# Mutations in a nanobody designed against a RelE/StbE family toxin

The target is a type II toxin-antitoxin system mRNA interferase toxin of the RelE/StbE family, from the Parcubacteria group.

Target sequence: MRISRIYYTKHFNRAYKKFSKDIQQQVRDREALFLADCFDSRLETHKLGGKLKGFWVFSITRKYRILFVFEDNKEVTFLDIDDHDLYR

Starting nanobody, numbered sequentially along the chain: QVQLVESGGGLVQAGGTLKLSCAASGSSFRFNIMAWYRQAPGKQRELVASITSSGSTNYADSVKGRFTISKDNAENTLYLRMNSLKPEDTAVYYCKAIRATRGTLYAYWGQGTQVTVSS

Here is the predicted structure of the unmutated complex.
């Protein structure tokens, strides 16, 4: 599914800034894949359950994921980037 | 306004024990996830342990068997009991709390508490 627009929360931007430039570059590369197809198999995009029902994640590296939600009109909001074990 | 305040850090000899606390103030709502992170000088901040509102826990491999995360829901307080401390555990320890609502996530960080383990 092609994504038409990404929104970024203040929390996401603060989290992003704390990562190394290498991780930040990987976020930019993965964002390009996500815009082209948010379900690209390399992203391992999936829905969360339990107390995080309604939220989604995709992988940046083996260690880090982006937490996001779908909006209307093929838009999304990025909410956080953190360790995959936090958002299982 | 939610505030997280860590305490219980300090200097300890290798093999020793510390108990960290993270007190949440400014709201009575429960968090979906609470976690401890640590950051050593020149290193990326890393997850140490997490606990969900249902009590499910997760630990970094480097601390399994030595550290125990727990929380007191009545007091909105997160704990980390650290046993068998090693010099490699030296870091600033941070508390993170997450509250998720429909379509919105709030994440809060504490200011950190220093843990120094001498050999």

All structures and binding outcomes reported here come from prediction rather than experiment.

## 1. I33L and I98T

The nanobody mutations I33L in CDR1 and I98T in CDR3 rank worse than the starting design, which remains the reference. One rearranges a hydrophobic side chain and the other introduces a hydroxyl. Neither design docks reliably, so contacts cannot explain the difference.

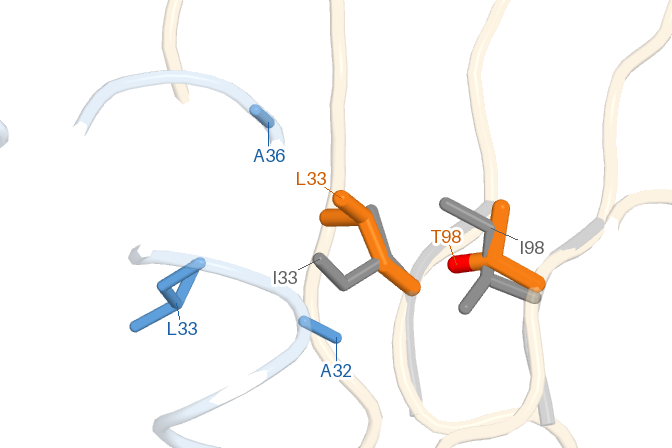
I33L and I98T near target A32, L33 and A36, with the old binder laid onto the new pose (old side chains gray, new orange, target residues blue). Only one of the repeated predictions is pictured each time, with dashes for its possible hydrogen bonds; the description keeps to bonds found in a majority of the models.

## 2. A35W and L105A

Combining A35W in CDR1 with L105A in CDR3 also gives a worse ranking. Bulk is added at one site and removed at the other, but the pose stays uncertain and the cause unknown.

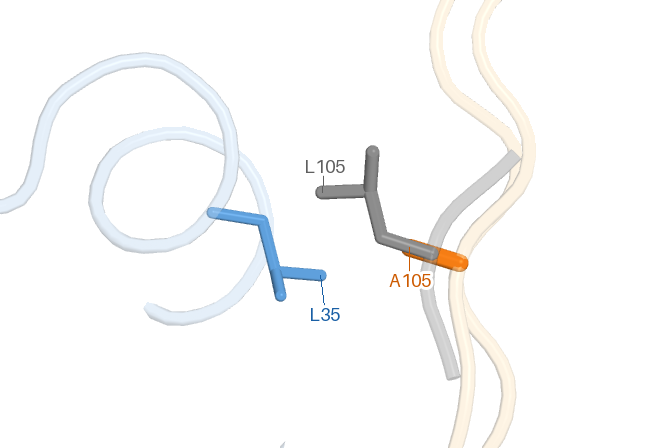
L105A near target L35, with the old binder laid onto the new pose.

## 3. A35Y and A107H

With A35Y in CDR1 and A107H in CDR3, the mutant ranks worse. Two methyl groups give way to polar rings, and there is still no dependable interface to interpret.

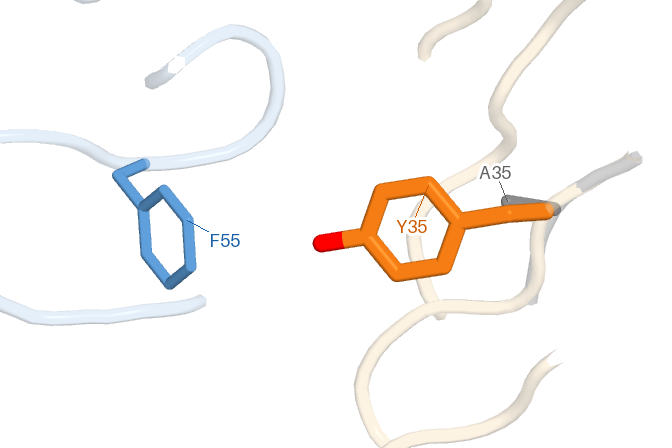
A35Y near target F55, with the old binder laid onto the new pose.

## 4. R30N and L105F

The mutant carrying R30N in CDR1 and L105F in CDR3 ranks far better and becomes the reference. A defined pose emerges, in which F105 lies against the target's loop residue F55 and strand residues L67, L79 and D80. A phenyl ring plausibly suits this largely hydrophobic patch. N30 has no persistent target contact, although removing the arginine's charge may contribute.

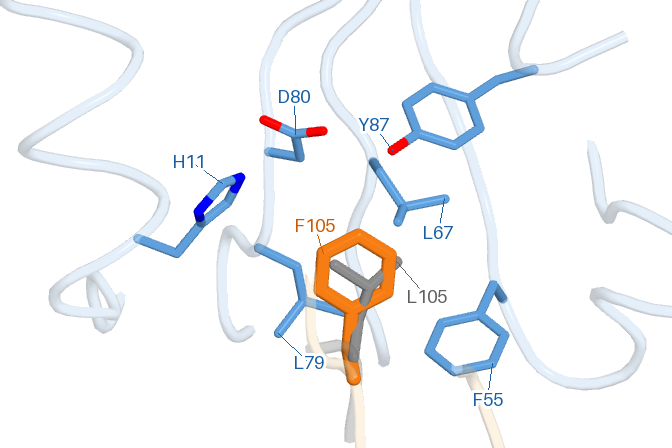
L105F among target H11, F55, L67, L79, D80 and Y87.

## 5. I33L and A35I

Two CDR1 mutations, I33L and A35I, rank far worse. In the reference, I33 rests on target L52 and L86, while A35 only grazes L86. The mutant cannot be placed with confidence. Since both new residues are hydrophobic, the problem is more likely shape or crowding than polarity.

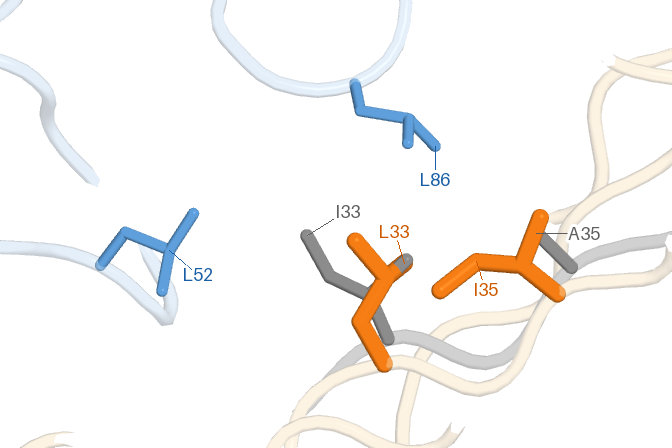
I33L and A35I beside target L52 and L86.

## 6. K96R and A107Q

K96R and A107Q, both in CDR3, leave the design ranked far worse. K96 forms salt bridges with target D80 and D82 and packs against L86, whereas arginine keeps only the D82 bridge. Q107 contacts target H11, as alanine does.

Elsewhere, nanobody N58 gains a hydrogen bond to the target's D85 backbone, but Q44 loses its bonds to the K18 and S20 backbones, and I98 leaves target Y87. Positive charge alone seems insufficient at position 96, where lysine's compact tip may fit the two aspartates better.

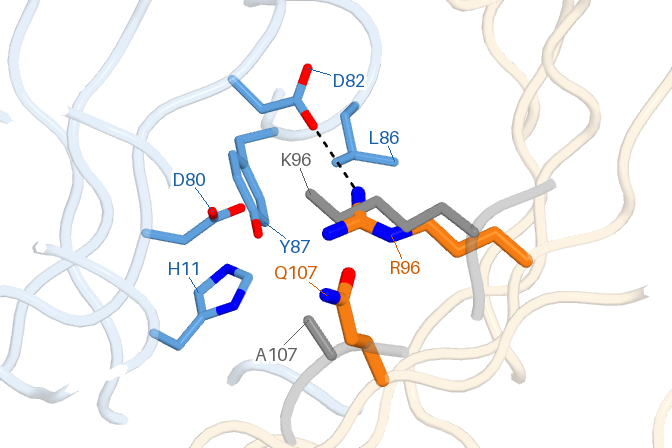
K96R and A107Q with target H11, D80, D82, L86 and Y87.

## 7. N58L and F105T

A far worse ranking follows N58L in CDR2 and F105T in CDR3. The reference sets N58 against target D85 and F105 on the hydrophobic patch, while the mutant has no reliable pose. Leucine offers an aspartate no polar partner, and threonine is probably too small to cover the patch.

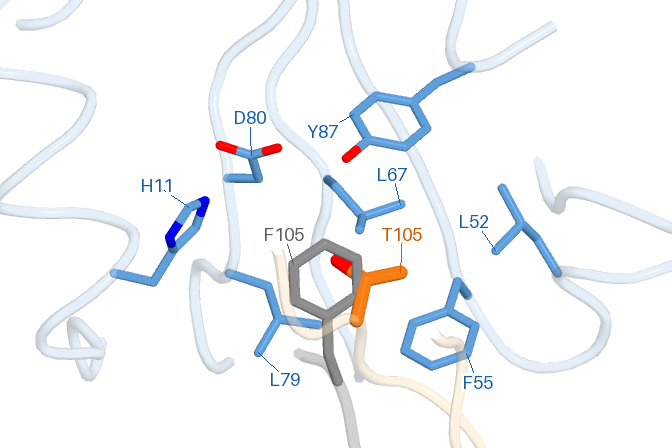
F105T laid onto the earlier pose, with target H11, L52, F55, L67, L79, D80 and Y87.

## 8. T101S and R102A

The CDR3 pair T101S and R102A ranks better and is carried forward as the reference. Serine gives up threonine's marginal contact with target F55, and position 102 has no consistent contact before or after. Nanobody I33 gains packing against target K51. These contacts do not clearly explain the improvement, which may be an indirect effect of trimming the loop's side chains.

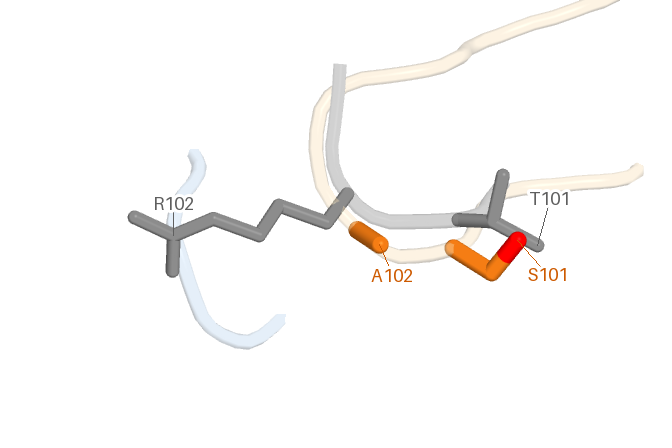
T101S and R102A, with no target residue close enough to draw.

## 9. N58G and K96Y

Introducing N58G in CDR2 and K96Y in CDR3 makes the mutant rank far worse. In the current reference, N58 packs on target D85 and hydrogen-bonds to R88, while K96 bridges D80 and D82. Glycine has no side chain and tyrosine no positive charge, so either could account for the loss of a defined pose.

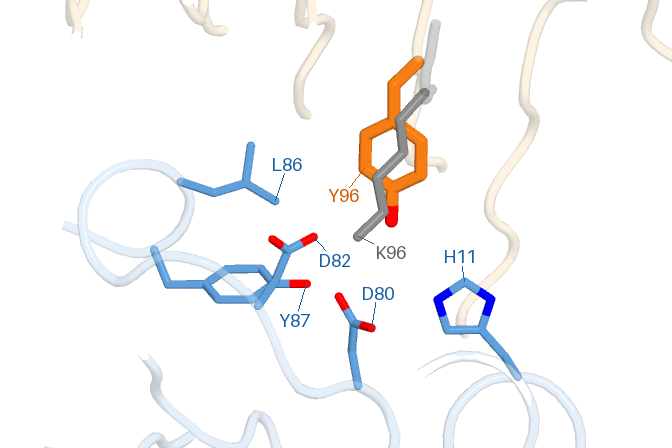
K96Y with target H11, D80, D82, L86 and Y87.

## 10. I98Y and F105Y

Two CDR3 tyrosines, I98Y and F105Y, rank far worse. The reference packs I98 against target L86 and Y87, and F105 against F55, L67, L79 and D80; the mutant's placement is uncertain. A ring may crowd position 98, and a hydroxyl at 105 may be costly to bury beside leucines.

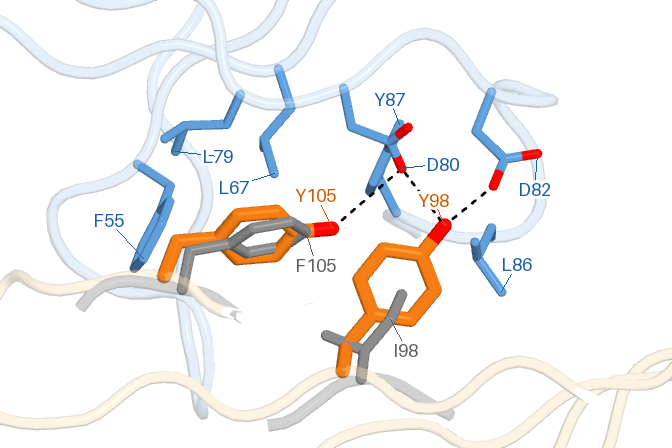
F105Y and I98Y with target F55, L67, L79, D80, D82, L86 and Y87.

## 11. N58H and F105L

N58H in CDR2, together with the reversion F105L in CDR3, ranks far worse. Histidine still packs on target D85 and hydrogen-bonds to it, but the bond to R88 is lost. Leucine keeps target L67 and L79 without reaching F55 or D80. This suggests that hydrophobicity alone is not enough at 105, although the histidine may share responsibility.

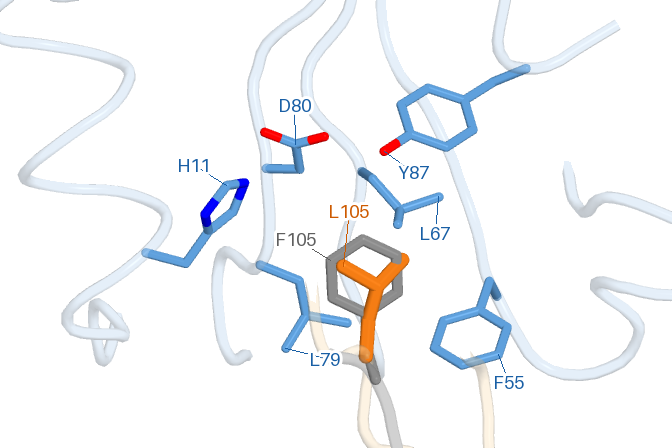
F105L among target H11, F55, L67, L79, D80 and Y87.

## 12. K96N and Y106S

With K96N and Y106S in CDR3, the design ranks far worse. It no longer docks convincingly, and the short, neutral asparagine cannot replace lysine's salt bridges to target D80 and D82. Y106 has no stable target contact in the reference, but might support the loop's shape.

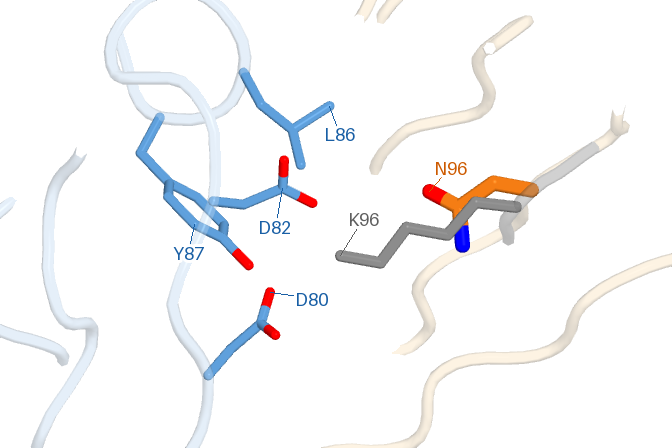
K96N beside target D80, D82, L86 and Y87.

## 13. F105Y and A107E

The CDR3 mutations F105Y and A107E produce a far worse ranking. No trustworthy pose remains. Tyrosine again brings a hydroxyl to the hydrophobic patch. Glutamate replaces an alanine that just brushes target H11, and its charge could be repelled by the nearby target D80.

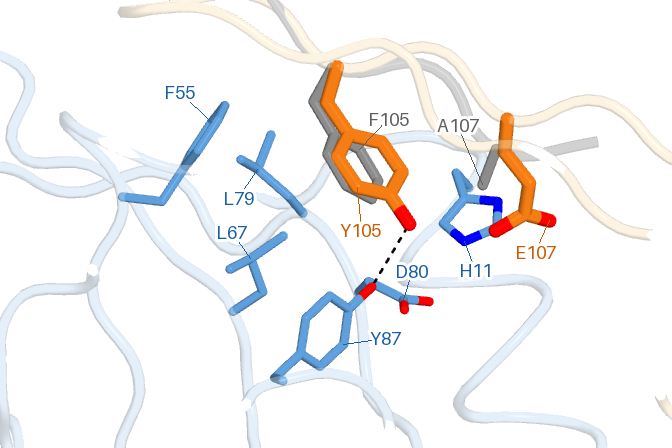
F105Y and A107E with target H11, F55, L67, L79, D80 and Y87.

## 14. T104S and A107L

Changing CDR3 by T104S and A107L gives a mutant that ranks better and takes over as the reference. Position 104 keeps its faint contact with target F55. Leucine at 107 packs against both the helical H11 and the strand residue D80 of the target, extending alanine's light touch on H11.

In exchange, nanobody F105 loses target D80 and I98 loses L86. A medium-sized aliphatic side chain appears to fill the space at 107 well, though the serine's contribution cannot be separated.

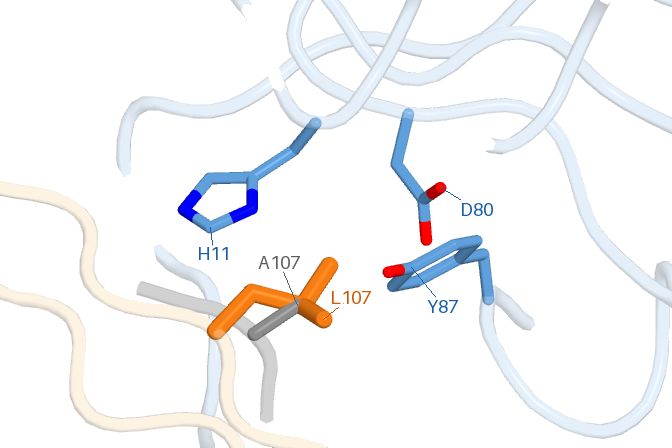
A107L with target H11, D80 and Y87.

## 15. S50Q and F105W

S50Q in CDR2 and F105W in CDR3 rank far worse. Where serine only skims target D85 and L86, glutamine hydrogen-bonds to the D85 backbone and packs on L86, but nanobody N58 loses its packing on D85. Tryptophan meets the same target residues as phenylalanine: F55, L67 and L79. The contacts give no clear explanation, though either larger residue could strain the fit.

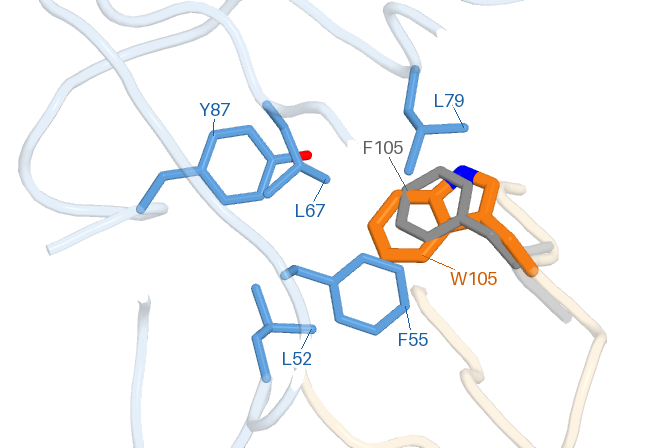
F105W among target L52, F55, L67, L79 and Y87.

## 16. N32E and F105T

Pairing N32E in CDR1 with F105T in CDR3 yields a far worse ranking. The mutant has no well-defined pose. In the reference, N32 hydrogen-bonds to the backbone of target K51, and glutamate is longer and lacks asparagine's donor group. Threonine once more removes the ring that covers target F55, L67 and L79.

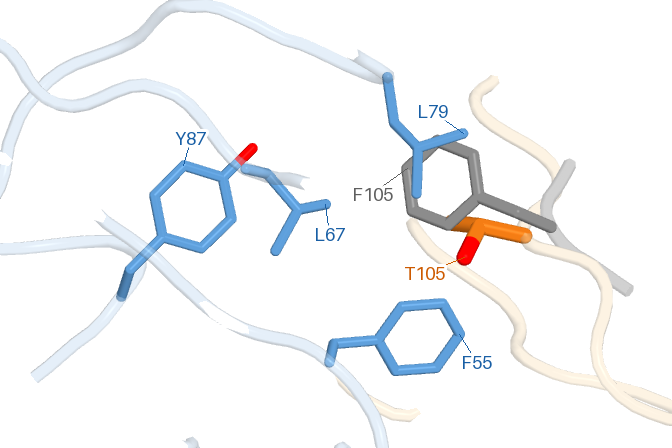
F105T with target F55, L67, L79 and Y87.

## 17. N58K and K96Y

The combination of N58K in CDR2 and K96Y in CDR3 ranks far worse. Docking again becomes unreliable. Lysine at 58 might pair with target D85, but could be repelled by R88, asparagine's hydrogen-bond partner. Tyrosine at 96 leaves target D80 and D82 without the lysine's counter-charge.

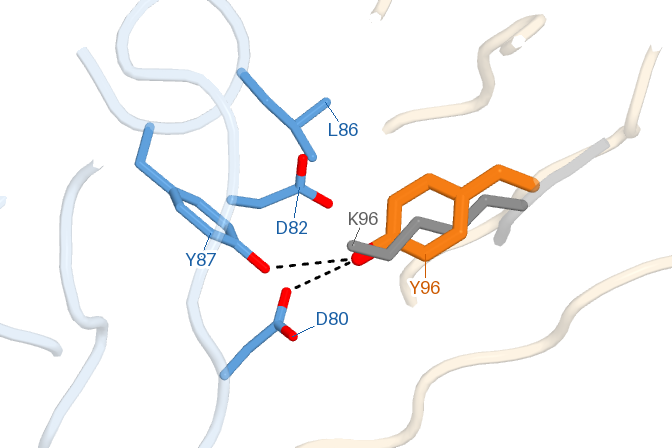
K96Y beside target D80, D82, L86 and Y87.

## 18. S104N and L107F

With S104N and L107F in CDR3, the mutant ranks far worse. Both positions keep their target partners, F55 lightly for 104, and H11 and D80 for 107. Nanobody I98 regains target L86 and F105 gains L52, but I33 and T52 both lose target K51. The larger residues may shift the nanobody away from that loop.

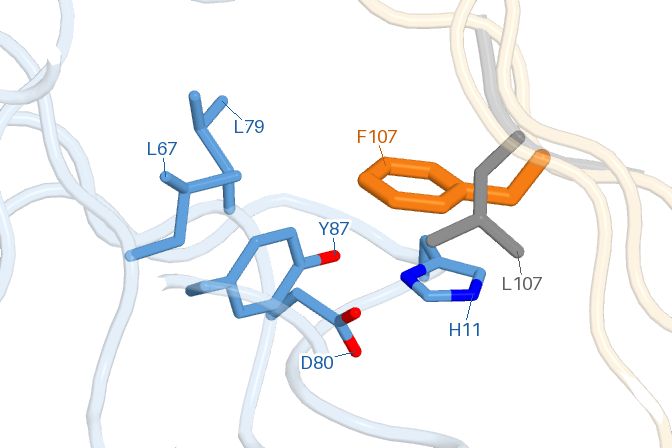
L107F with target H11, L67, L79, D80 and Y87.

## The final design and what the target favors

The best design overall is mutant 14, which carries R30N, T101S, R102A, T104S, L105F and A107L. It ranks far better than the start and has a confidently predicted interface.

Final sequence: QVQLVESGGGLVQAGGTLKLSCAASGSSFNFNIMAWYRQAPGKQRELVASITSSGSTNYADSVKGRFTISKDNAENTLYLRMNSLKPEDTAVYYCKAIRASAGSFYLYWGQGTQVTVSS

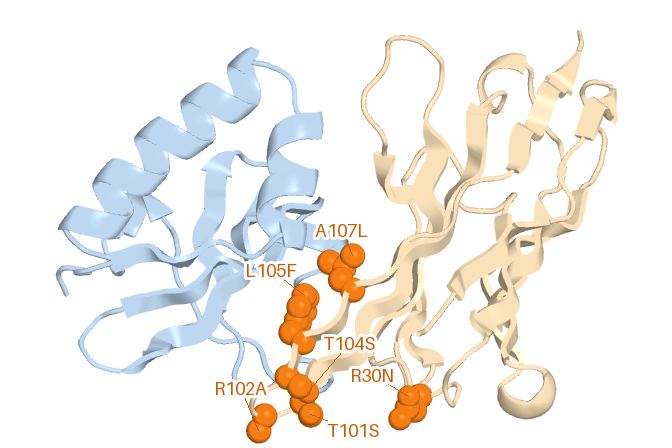
The final complex, with the target pale blue, the nanobody pale orange and side chains that differ from the start as orange spheres.

Because mutations come in pairs, individual preferences are inferences. The predictions favor a CDR3 with phenylalanine at 105 on target F55, L67 and L79, lysine at 96 bridging D80 and D82, and leucine at 107 against H11 and D80. Isoleucine is favored at 98, on target Y87, and at 33, on K51, L52 and L86. Asparagines at 32 and 58 supply hydrogen bonds to the K51 backbone and R88, respectively. In the framework, Y37 hydrogen-bonds to target D82 and L47 packs on D83, D85 and L86.

The predictions disfavor smaller, larger or hydroxyl-bearing replacements for F105, and every tested substitute for K96 or N58, including arginine at 96. They also argue against polar or aromatic residues at 107 and added bulk at 35, 50 and 98. Small side chains are compatible with the best rankings at 101, 102 and 104, where target contact is slight or absent.